# Designing a minibinder for a winged helix-turn-helix regulator

The target is a winged helix-turn-helix transcriptional regulator from Actinomycetota.

Target sequence: MAVGRPAIVELEPIALADSELLARLFRALGDATRLRILDLLVEDGELHQAEIVRRLGAVQARVSEHLACLVWCGFVQSRIEGRRTLYRVTGRDIRRLLAQAKRLLDDNEAQIVSCRRIDPAPTEQHAVR

Starting binder: QDPWDYPSDQDLQNIIDNLRDNAAWMRENGIDPTAAERLIERIKSKEFASAEEAAEFAQGYYRVNSYLDLVKFGLQDPEMGIRLLEQLVAFLQ

This is the structural model for those sequences.
């Protein structure tokens, strides 16, 4: 395996086998809020952080956490323009991945929403008035 | 030239201005600003060997800055932010 370019910044890596590493990549995408952020950026091209916060109707600190994850992992780029931070999807590969995932969802929605093996044990039902 | 791919001189100045704001925030909150201050000096003195080197630095800074924002929200340990800034200083030698 060719290790082409060391990162100029890094944190202590988690040691993972190849399939576990790929699973971790999908967990980074497997958050409904992060997927909503990605959809906004694909649709609009680029957005300031304040506009993302407004469009989501979410707390700024939580949006910042999701954006930090997406930027660190390389799904989203940021840049500073004056006093604002702009965001966009990193490139065509991420856009293509999202589009293909949506096609799989369109083809398999009934089975995906009914699969018992994706989620942990069912939540306990509680009688409430 | 696309500023998302290659930073202009203005983009590098915007990074310096952002670092000054980060250093001021650190001082006001009892966090050691030395790595941020050193990074400012290294950027000012750096002659990048290529547009690609400048782009690599800028993308590295934007990643670190996203975590510094979390430090400001109390969601990330300041020591991690300092270590990341020190890595950027080392990149610029």
């Amino acid at each position: 395996m060719a290790v082409g370019r060391p990162a100029i910044v890094e944190l202590e890596p988690i040691a993972l086998a190849d399939s576990e590493l790929l699973a971790r990549l999908f967990r980074a995408l497997g958050d409904a809020t992060r997927l909503r952020i990605l959809d906004l950026l694909v649709e609009d091209g680029e957005l300031h952080q304040a506009e993302i916060v407004r469009r989501l109707g979410a707390v700024q600190a939580r949006v910042s956490e999701h954006l930090a994850c997406l930027v660190w992992c390389g799904f989203v780029q940021s840049r500073i323009e004056g006093r604002r931070t702009l965001y966009r999807v990193t490139g065509r590969d991420i856009r293509r991945l999202l589009a293909q995932a949506k096609r799989l969802l369109d083809d398999n929605e009934a089975q995906i929403v009914s699969c018992r093996r994706i989620d942990p044990a069912p939540t306990e039902q509680h009688a409430v008035r | 030239q696309d500023p998302w791919d290659y930073p202009s001189d203005q983009d590098l100045q915007n990074i310096i201005d952002n670092l000054r704001d980060n250093a001021a925030w650190m001082r006001e909150n009892g966090i050691d600003p030395t790595a941020a201050e050193r990074l400012i000096e290294r950027i000012k003195s750096k002659e990048f060997a290529s547009a690609e080197e400048a782009a690599e630095f800028a993308q590295g800074y934007y990643r670190v800055n996203s975590y510094l924002d979390l430090v400001k929200f109390g969601l990330q340990d300041p020591e991690m932010g300092i270590r990341l800034l020190e890595q950027l200083v080392a990149f610029l030698q």

All structures here are computed, so every effect on binding is a prediction rather than a measurement.

## Binder helices 3 and 4

What happens with L70F and F73L in binder helix 3? Leu70 rests on the target's Ser64, Glu65 and Ala68, and Phe73 on its Gln60, Ala61 and Ser64.

Result: The variant is predicted to weaken binding and is dropped. Phe70 meets target Glu65, Ala68 and Cys69, while Leu73 meets Ala61 and Glu65. Neither reaches Ser64, which may mean a poorer fit along this target helix.

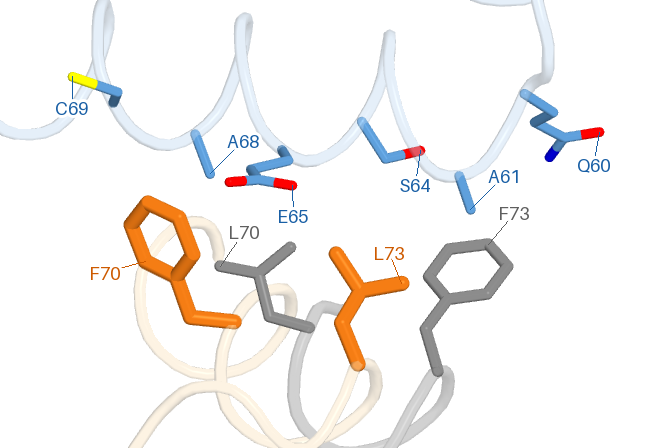
L70F and F73L, with old side chains gray, new ones orange and target residues, including Ser64, Glu65 and Ala68, blue. In every panel, a dashed line is a polar contact in that particular model; the text goes by what most predictions agree on, which may be fewer bonds.

How does binder helix 4 take M80I and L88I? Met80 touches target Leu11, and Leu88 touches target Ile8 and Val9.

Result: Predicted binding is about the same, and the baseline stays. Both isoleucines keep those partners, so similar hydrophobic side chains seem interchangeable here.

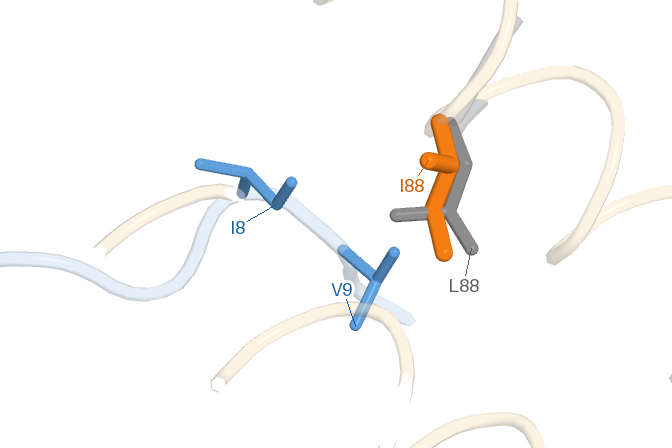
L88I beside target Ile8 and Val9.

What about N14R, F73T and L88V? Asn14, in binder helix 1, lies against target Ile80, Phe73 covers target Gln60, Ala61 and Ser64, and Leu88 meets target Ile8 and Val9.

Result: These swaps are predicted to diminish binding. Arg14 keeps Ile80 but brings positive charge near target Arg79, Thr73 has no lasting contact, and Val88 only grazes its partners. Repulsion and lost packing may both contribute.

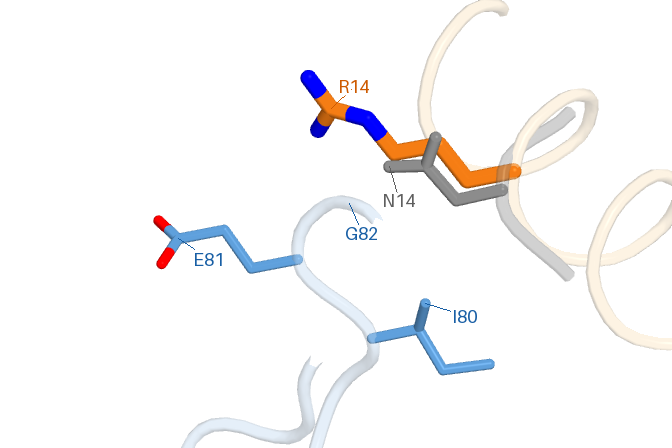
N14R near target Ile80, Glu81 and Gly82.

What do F57A and Y67E do in helix 3? Binder Phe57 brushes target Ile8, and Tyr67 leans on target Trp72.

Result: The pair is predicted to weaken binding greatly, and the binder can no longer be placed reliably. Glutamate is probably a poor partner for the nonpolar face of Trp72, though removing Phe57 could also unsettle the binder's fold.

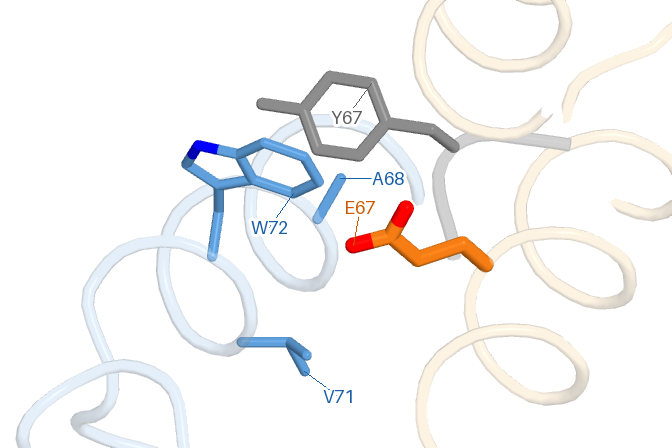
Y67E with target Ala68, Val71 and Trp72.

Do E56A and Q87K matter? Binder Glu56 touches target Ile8, while Gln87 touches target Val9 and hydrogen-bonds to the backbone of Glu10.

Result: Little changes in predicted binding, so the starting design remains the baseline. Both new residues only skim the target, suggesting that the old contacts contribute little.

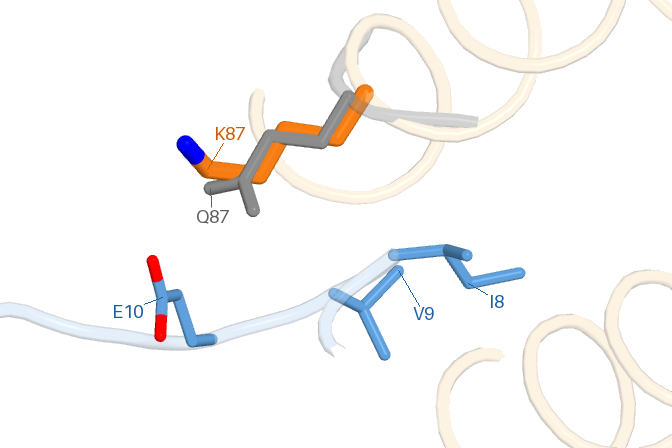
Q87K beside target Ile8, Val9 and Glu10.

## The target helix and neighboring strand

What follows from S66A and F73H? Binder Ser66 sits against target Ala68, and Phe73 against target Gln60, Ala61 and Ser64.

Result: This variant is predicted to strengthen binding and becomes the baseline. Ala66 touches target Val71 as well as Ala68, and His73 meets Ala61 and hydrogen-bonds to Ser64 and Glu65. A small nonpolar group plausibly suits the first site and histidine the more polar second, but their shares cannot be separated. The gain comes even though binder Asp2 and Asp5 lose their salt bridges to target Arg88.

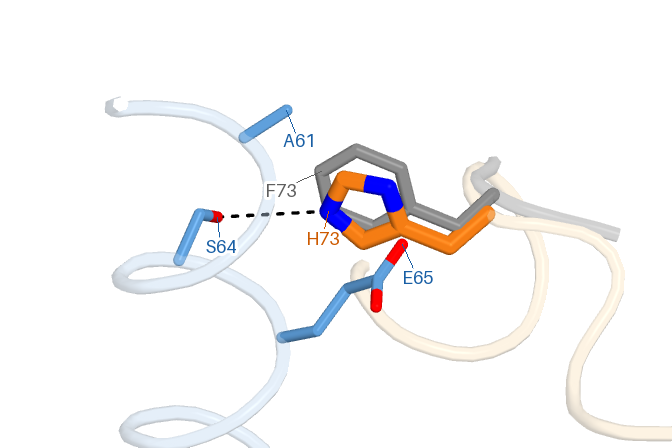
F73H with target Ala61, Ser64 and Glu65, the old binder overlaid on the new pose.

How do R63Y and A66F fare? Binder Arg63 lies on target Trp72 and hydrogen-bonds to its backbone, while Ala66 faces target Ala68 and Val71.

Result: They are predicted to diminish binding sharply, leaving no dependable model of the complex. Tyrosine may be unable to reproduce arginine's hydrogen bond, and phenylalanine probably crowds the space that alanine fills.

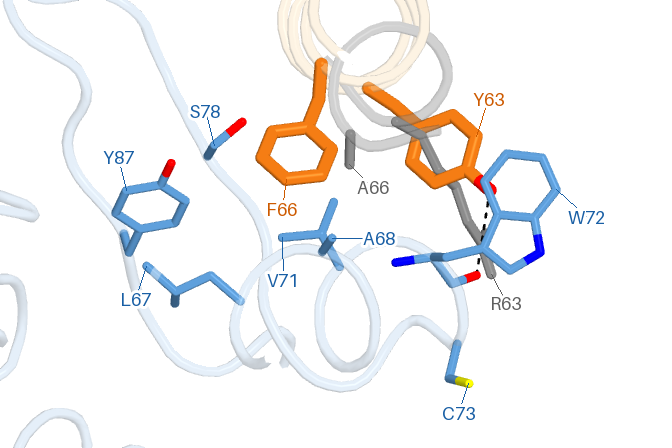
R63Y and A66F among target residues including Ala68, Val71 and Trp72.

What is the effect of N14R, Y62G and Q87A? Binder Asn14 touches target Ile80, Tyr62 spans the target strand from Ser78 to Ile80, and Gln87 contacts target Val9 and Glu10.

Result: The combination is predicted to weaken binding. Arg14 touches Ile80 and Glu81 but again nears target Arg79, while Gly62 and Ala87 make only faint contact. Since position 87 has already tolerated a swap, the missing tyrosine ring and charge repulsion are likelier causes.

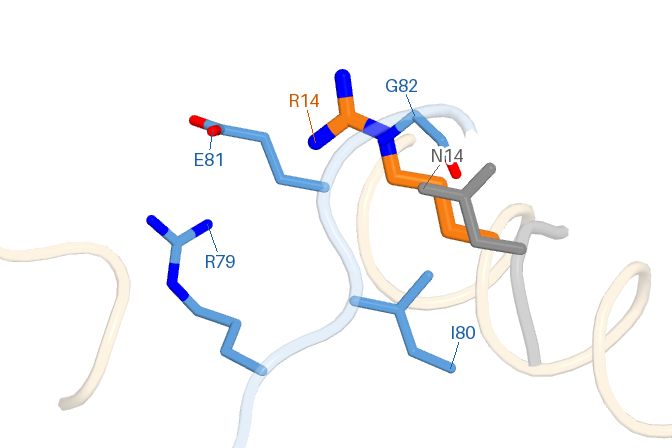
N14R beside target Arg79, Ile80, Glu81 and Gly82.

## The flanks of the interface

What comes of F57M and L88Y? Binder Phe57 lightly touches target Ile8, and Leu88 rests on both Ile8 and Val9.

Result: The swaps are predicted to weaken binding severely. Neither new residue holds a target contact, and binder His73 loses its hydrogen bond to target Ser64. Disturbed packing between the binder's helices is possible, but the contacts alone do not explain so large a drop.

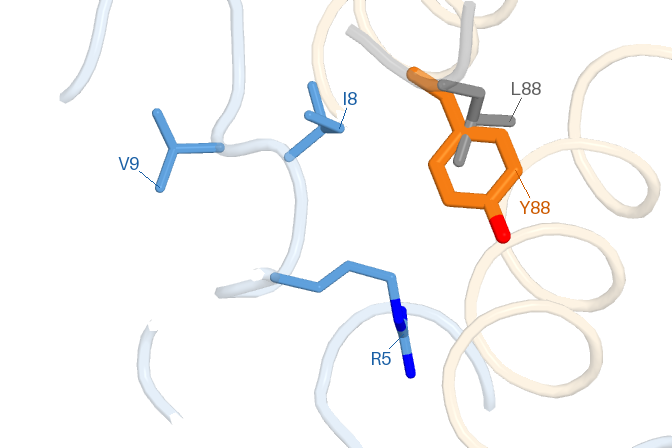
L88Y with target Arg5, Ile8 and Val9.

What if W4S is paired with N14Q? Trp4, in the binder's opening loop, hydrogen-bonds to target Glu46 and lies across Gln77 to Arg79 and Leu86 to Arg88. Asn14 touches target Ile80.

Result: This pair is predicted to diminish binding. Gln14 keeps Ile80, but Ser4 only grazes Arg79 and Arg88, and binder Pro3 and Asp11 let go of target Arg79. Losing the broad tryptophan ring probably loosens this whole patch.

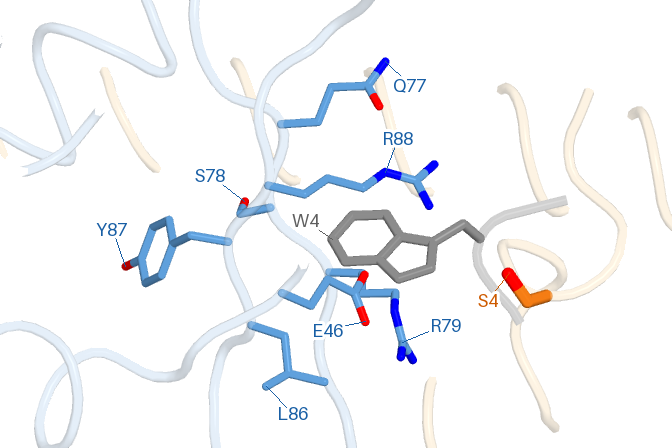
W4S with target Glu46, Gln77 to Arg79 and Leu86 to Arg88.

Where do N14D, N65D and L84Q lead? Binder Asn14 rests on target Ile80, which Asn65 just brushes, and Leu84 in helix 4 touches target Val9, Leu11 and Trp72.

Result: The variant is predicted to boost binding, and all three swaps join the baseline. Asp14 hydrogen-bonds to the backbone of target Gly82, Asp65 still brushes Ile80, and Gln84 keeps only Trp72. Added negative charge may suit the region around target Arg79 and Arg83, but no single swap can be credited.

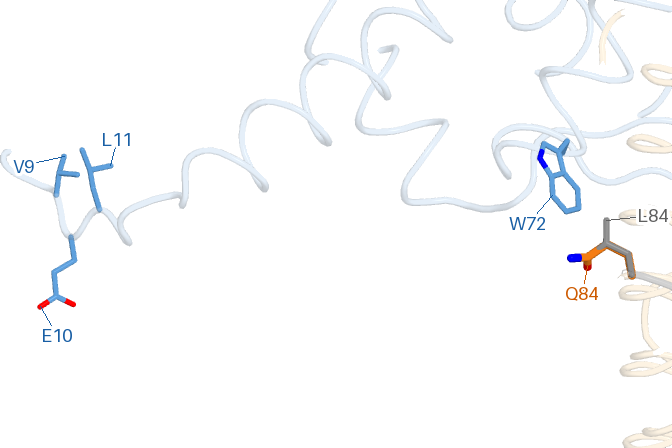
L84Q beside target Val9, Glu10, Leu11 and Trp72.

How does this baseline respond to W4D and Y67W? Binder Trp4 spans the two target strands and bonds to Glu46, while Tyr67 touches target Trp72.

Result: The swaps are predicted to diminish binding greatly. Trp67 still meets Trp72, but Asp4 has no stable partner, and binder Pro3 loses target Arg79. The vacated tryptophan site is the likelier cause, although extra bulk at 67 could contribute.

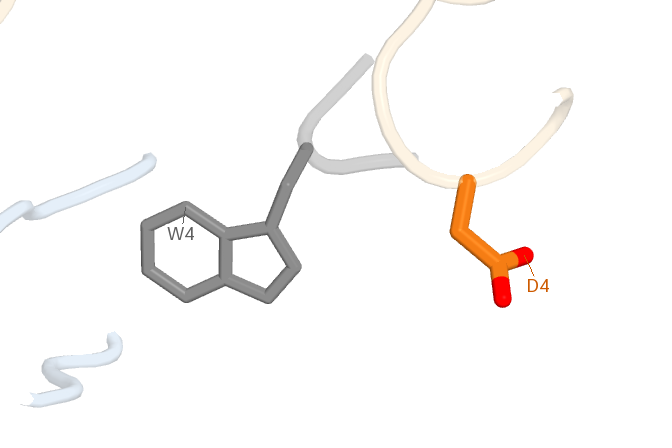
W4D, with the old binder overlaid on the new pose.

## Around the target's N-terminal segment

What do M80F and Q87A bring to helix 4? In the current baseline, neither binder residue contacts the target consistently.

Result: Binding is predicted to stay about level, and the swaps are not kept. Phe80 reaches target Trp72, and Ala87 skims target Ile8 and Glu10. An added aromatic contact evidently need not improve a design.

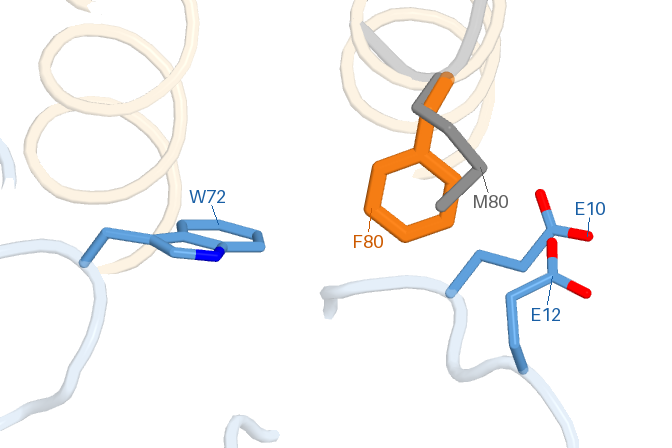
M80F near target Glu10, Glu12 and Trp72, the old binder overlaid on the new pose.

And E56A together with Q87A? Binder Glu56, like Gln87, now lacks a regular target partner.

Result: The prediction is essentially unchanged, and the baseline stands. Ala56 forms a backbone-to-backbone hydrogen bond with target Ala7 and Ala87 touches target Val9, while binder Gln84 loses target Trp72. These changes may offset one another or simply matter little.

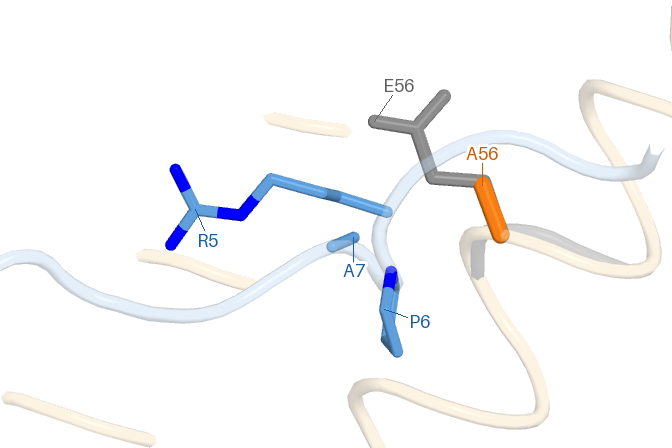
E56A near target Arg5, Pro6 and Ala7, the old binder overlaid on the new pose.

## Binder helices 1 and 3

What happens with D11W, D14Y and Y67L? Binder Asp11 forms a salt bridge with target Arg79, Asp14 bonds to the backbone of target Gly82, and Tyr67 meets target Trp72.

Result: Together they are predicted to weaken binding. Trp11 finds no lasting partner, Tyr14 trades the hydrogen bond for packing along Ile80 to Gly82, and Leu67 stays on Trp72. Losing two acids near target arginines may be costly, as may losing the ring at 67.

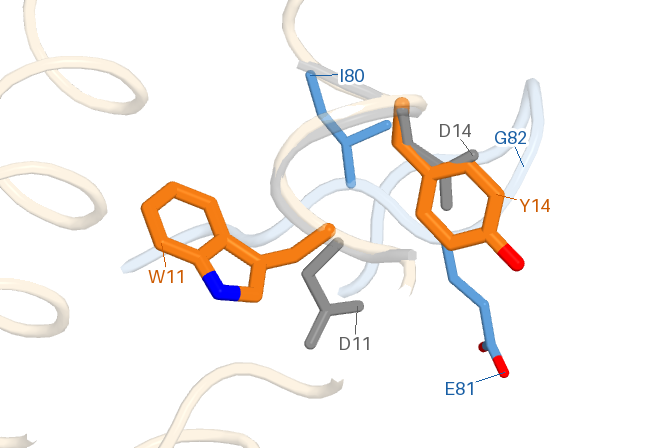
D14Y and D11W with target Ile80, Glu81 and Gly82, the old binder overlaid on the new pose.

What about W4H, D11P and A66L? Binder Trp4 covers the target strands and Glu46, Asp11 pairs with target Arg79, and Ala66 touches target Ala68 and Val71.

Result: This set is predicted to diminish binding drastically, with no trustworthy bound arrangement. Each swap is suspect: histidine covers less surface, proline removes a charge and can distort a helix, and leucine may be too large for position 66.

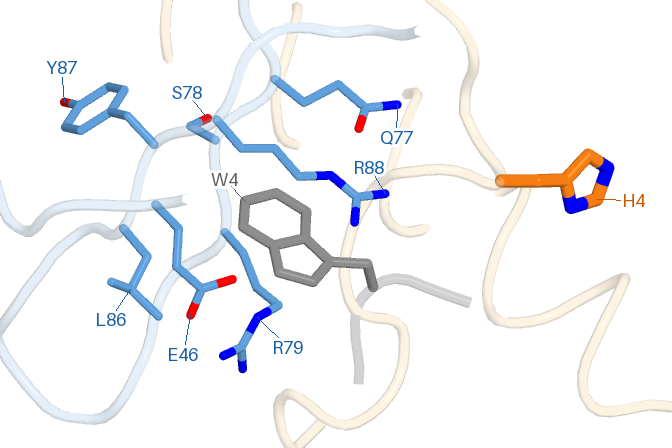
W4H overlaid on the earlier pose, with target residues including Glu46, Arg79 and Arg88.

How do D14N, P33A and H73M compare? Binder Asp14 bonds to target Gly82, Pro33 in helix 2 has no regular target contact, and His73 bonds to target Ser64 and Glu65.

Result: Predicted binding holds roughly steady, and the baseline is retained. Asn14 only brushes Ile80 to Gly82, Ala33 remains unengaged, and Met73 lies against Ser64 and Glu65. The hydrogen bonds at 14 and 73 thus appear dispensable, perhaps because methionine's packing compensates.

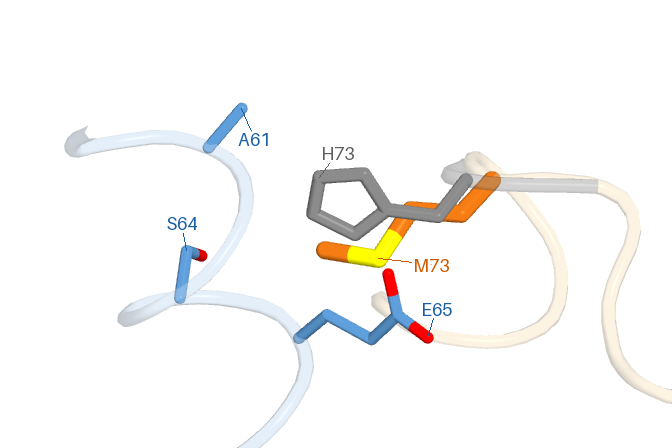
H73M beside target Ala61, Ser64 and Glu65.

What follows from R63G, L70E and L75R? Binder Arg63 holds target Trp72, Leu70 touches target Ala68, and Leu75, in the loop after helix 3, touches target Glu65.

Result: The variant is predicted to weaken binding greatly, and its position on the target becomes uncertain. Glycine removes a contacting side chain and may destabilize helix 3, while charged replacements for the leucines probably pack poorly.

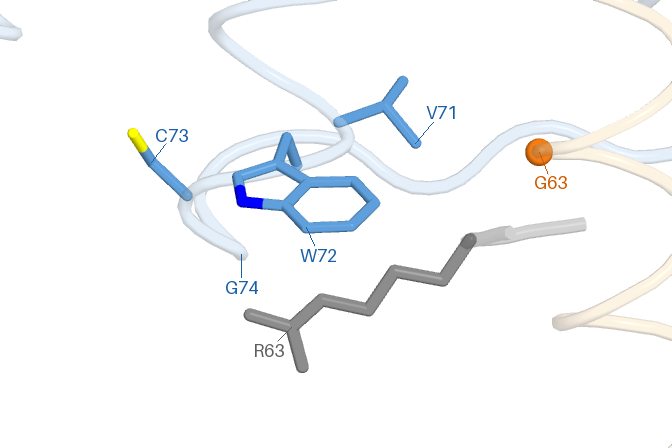
R63G with target Val71, Trp72, Cys73 and Gly74.

Do E56A and G60A make a difference? Both lie in binder helix 3 without a persistent target contact.

Result: Binding is predicted to remain about the same, and neither swap is kept. Alanine generally favors helices, but neither new residue engages the target, which may explain the indifference.

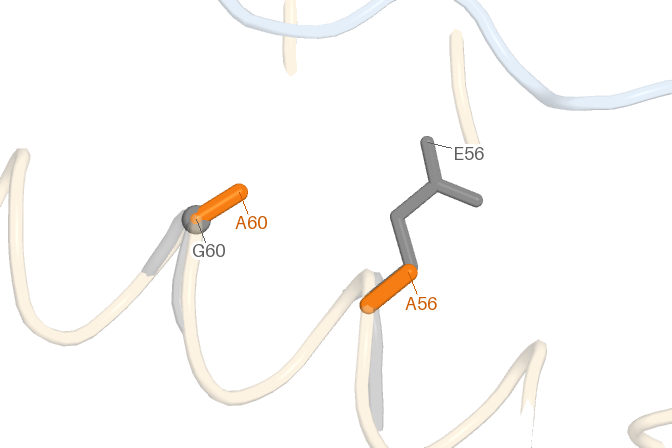
E56A and G60A, with the old binder overlaid on the new pose.

## The whole interface

The best design carries N14D, N65D, S66A, F73H and L84Q, which together are predicted to strengthen binding greatly over the start.

Final binder: QDPWDYPSDQDLQDIIDNLRDNAAWMRENGIDPTAAERLIERIKSKEFASAEEAAEFAQGYYRVDAYLDLVKHGLQDPEMGIRQLEQLVAFLQ

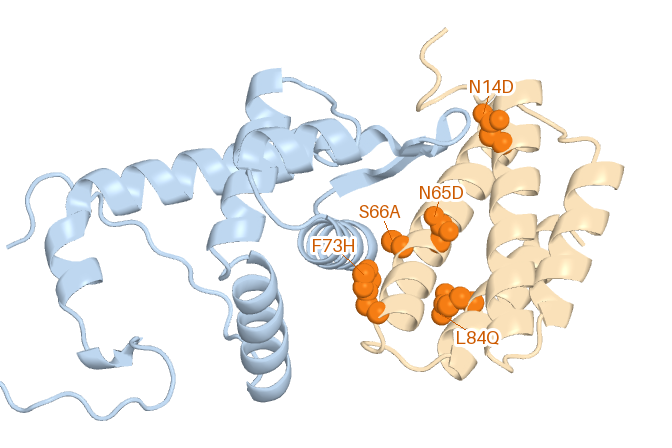
The final complex, with the target pale blue, the binder pale orange and side chains that differ from the start as orange spheres.

On the target's strands, the predictions favor broad aromatic side chains: binder Trp4 across both strands and Tyr62 along Ser78 to Ile80. They also favor nearby acids, with binder Asp11 and Asp21 pairing with target Arg79 and Arg83. Binder position 14 accepts aspartate or asparagine.

Along the target helix, they favor binder Arg63 and Tyr67 against target Trp72, joined by Gln84, and a small Ala66 and nonpolar Leu70 against target Ala68. Binder position 73 does best with histidine or methionine, reaching both target Ser64 and Glu65. Binder positions 56, 80 and 87 look tolerant.

Although the swaps come in groups and individual blame is uncertain, the predictions argue against shrinking binder Trp4 or Tyr62, replacing Arg63, placing arginine at 14, adding bulk at 66, charging 67, 70 or 75, or replacing Phe57, which may support the binder's own fold.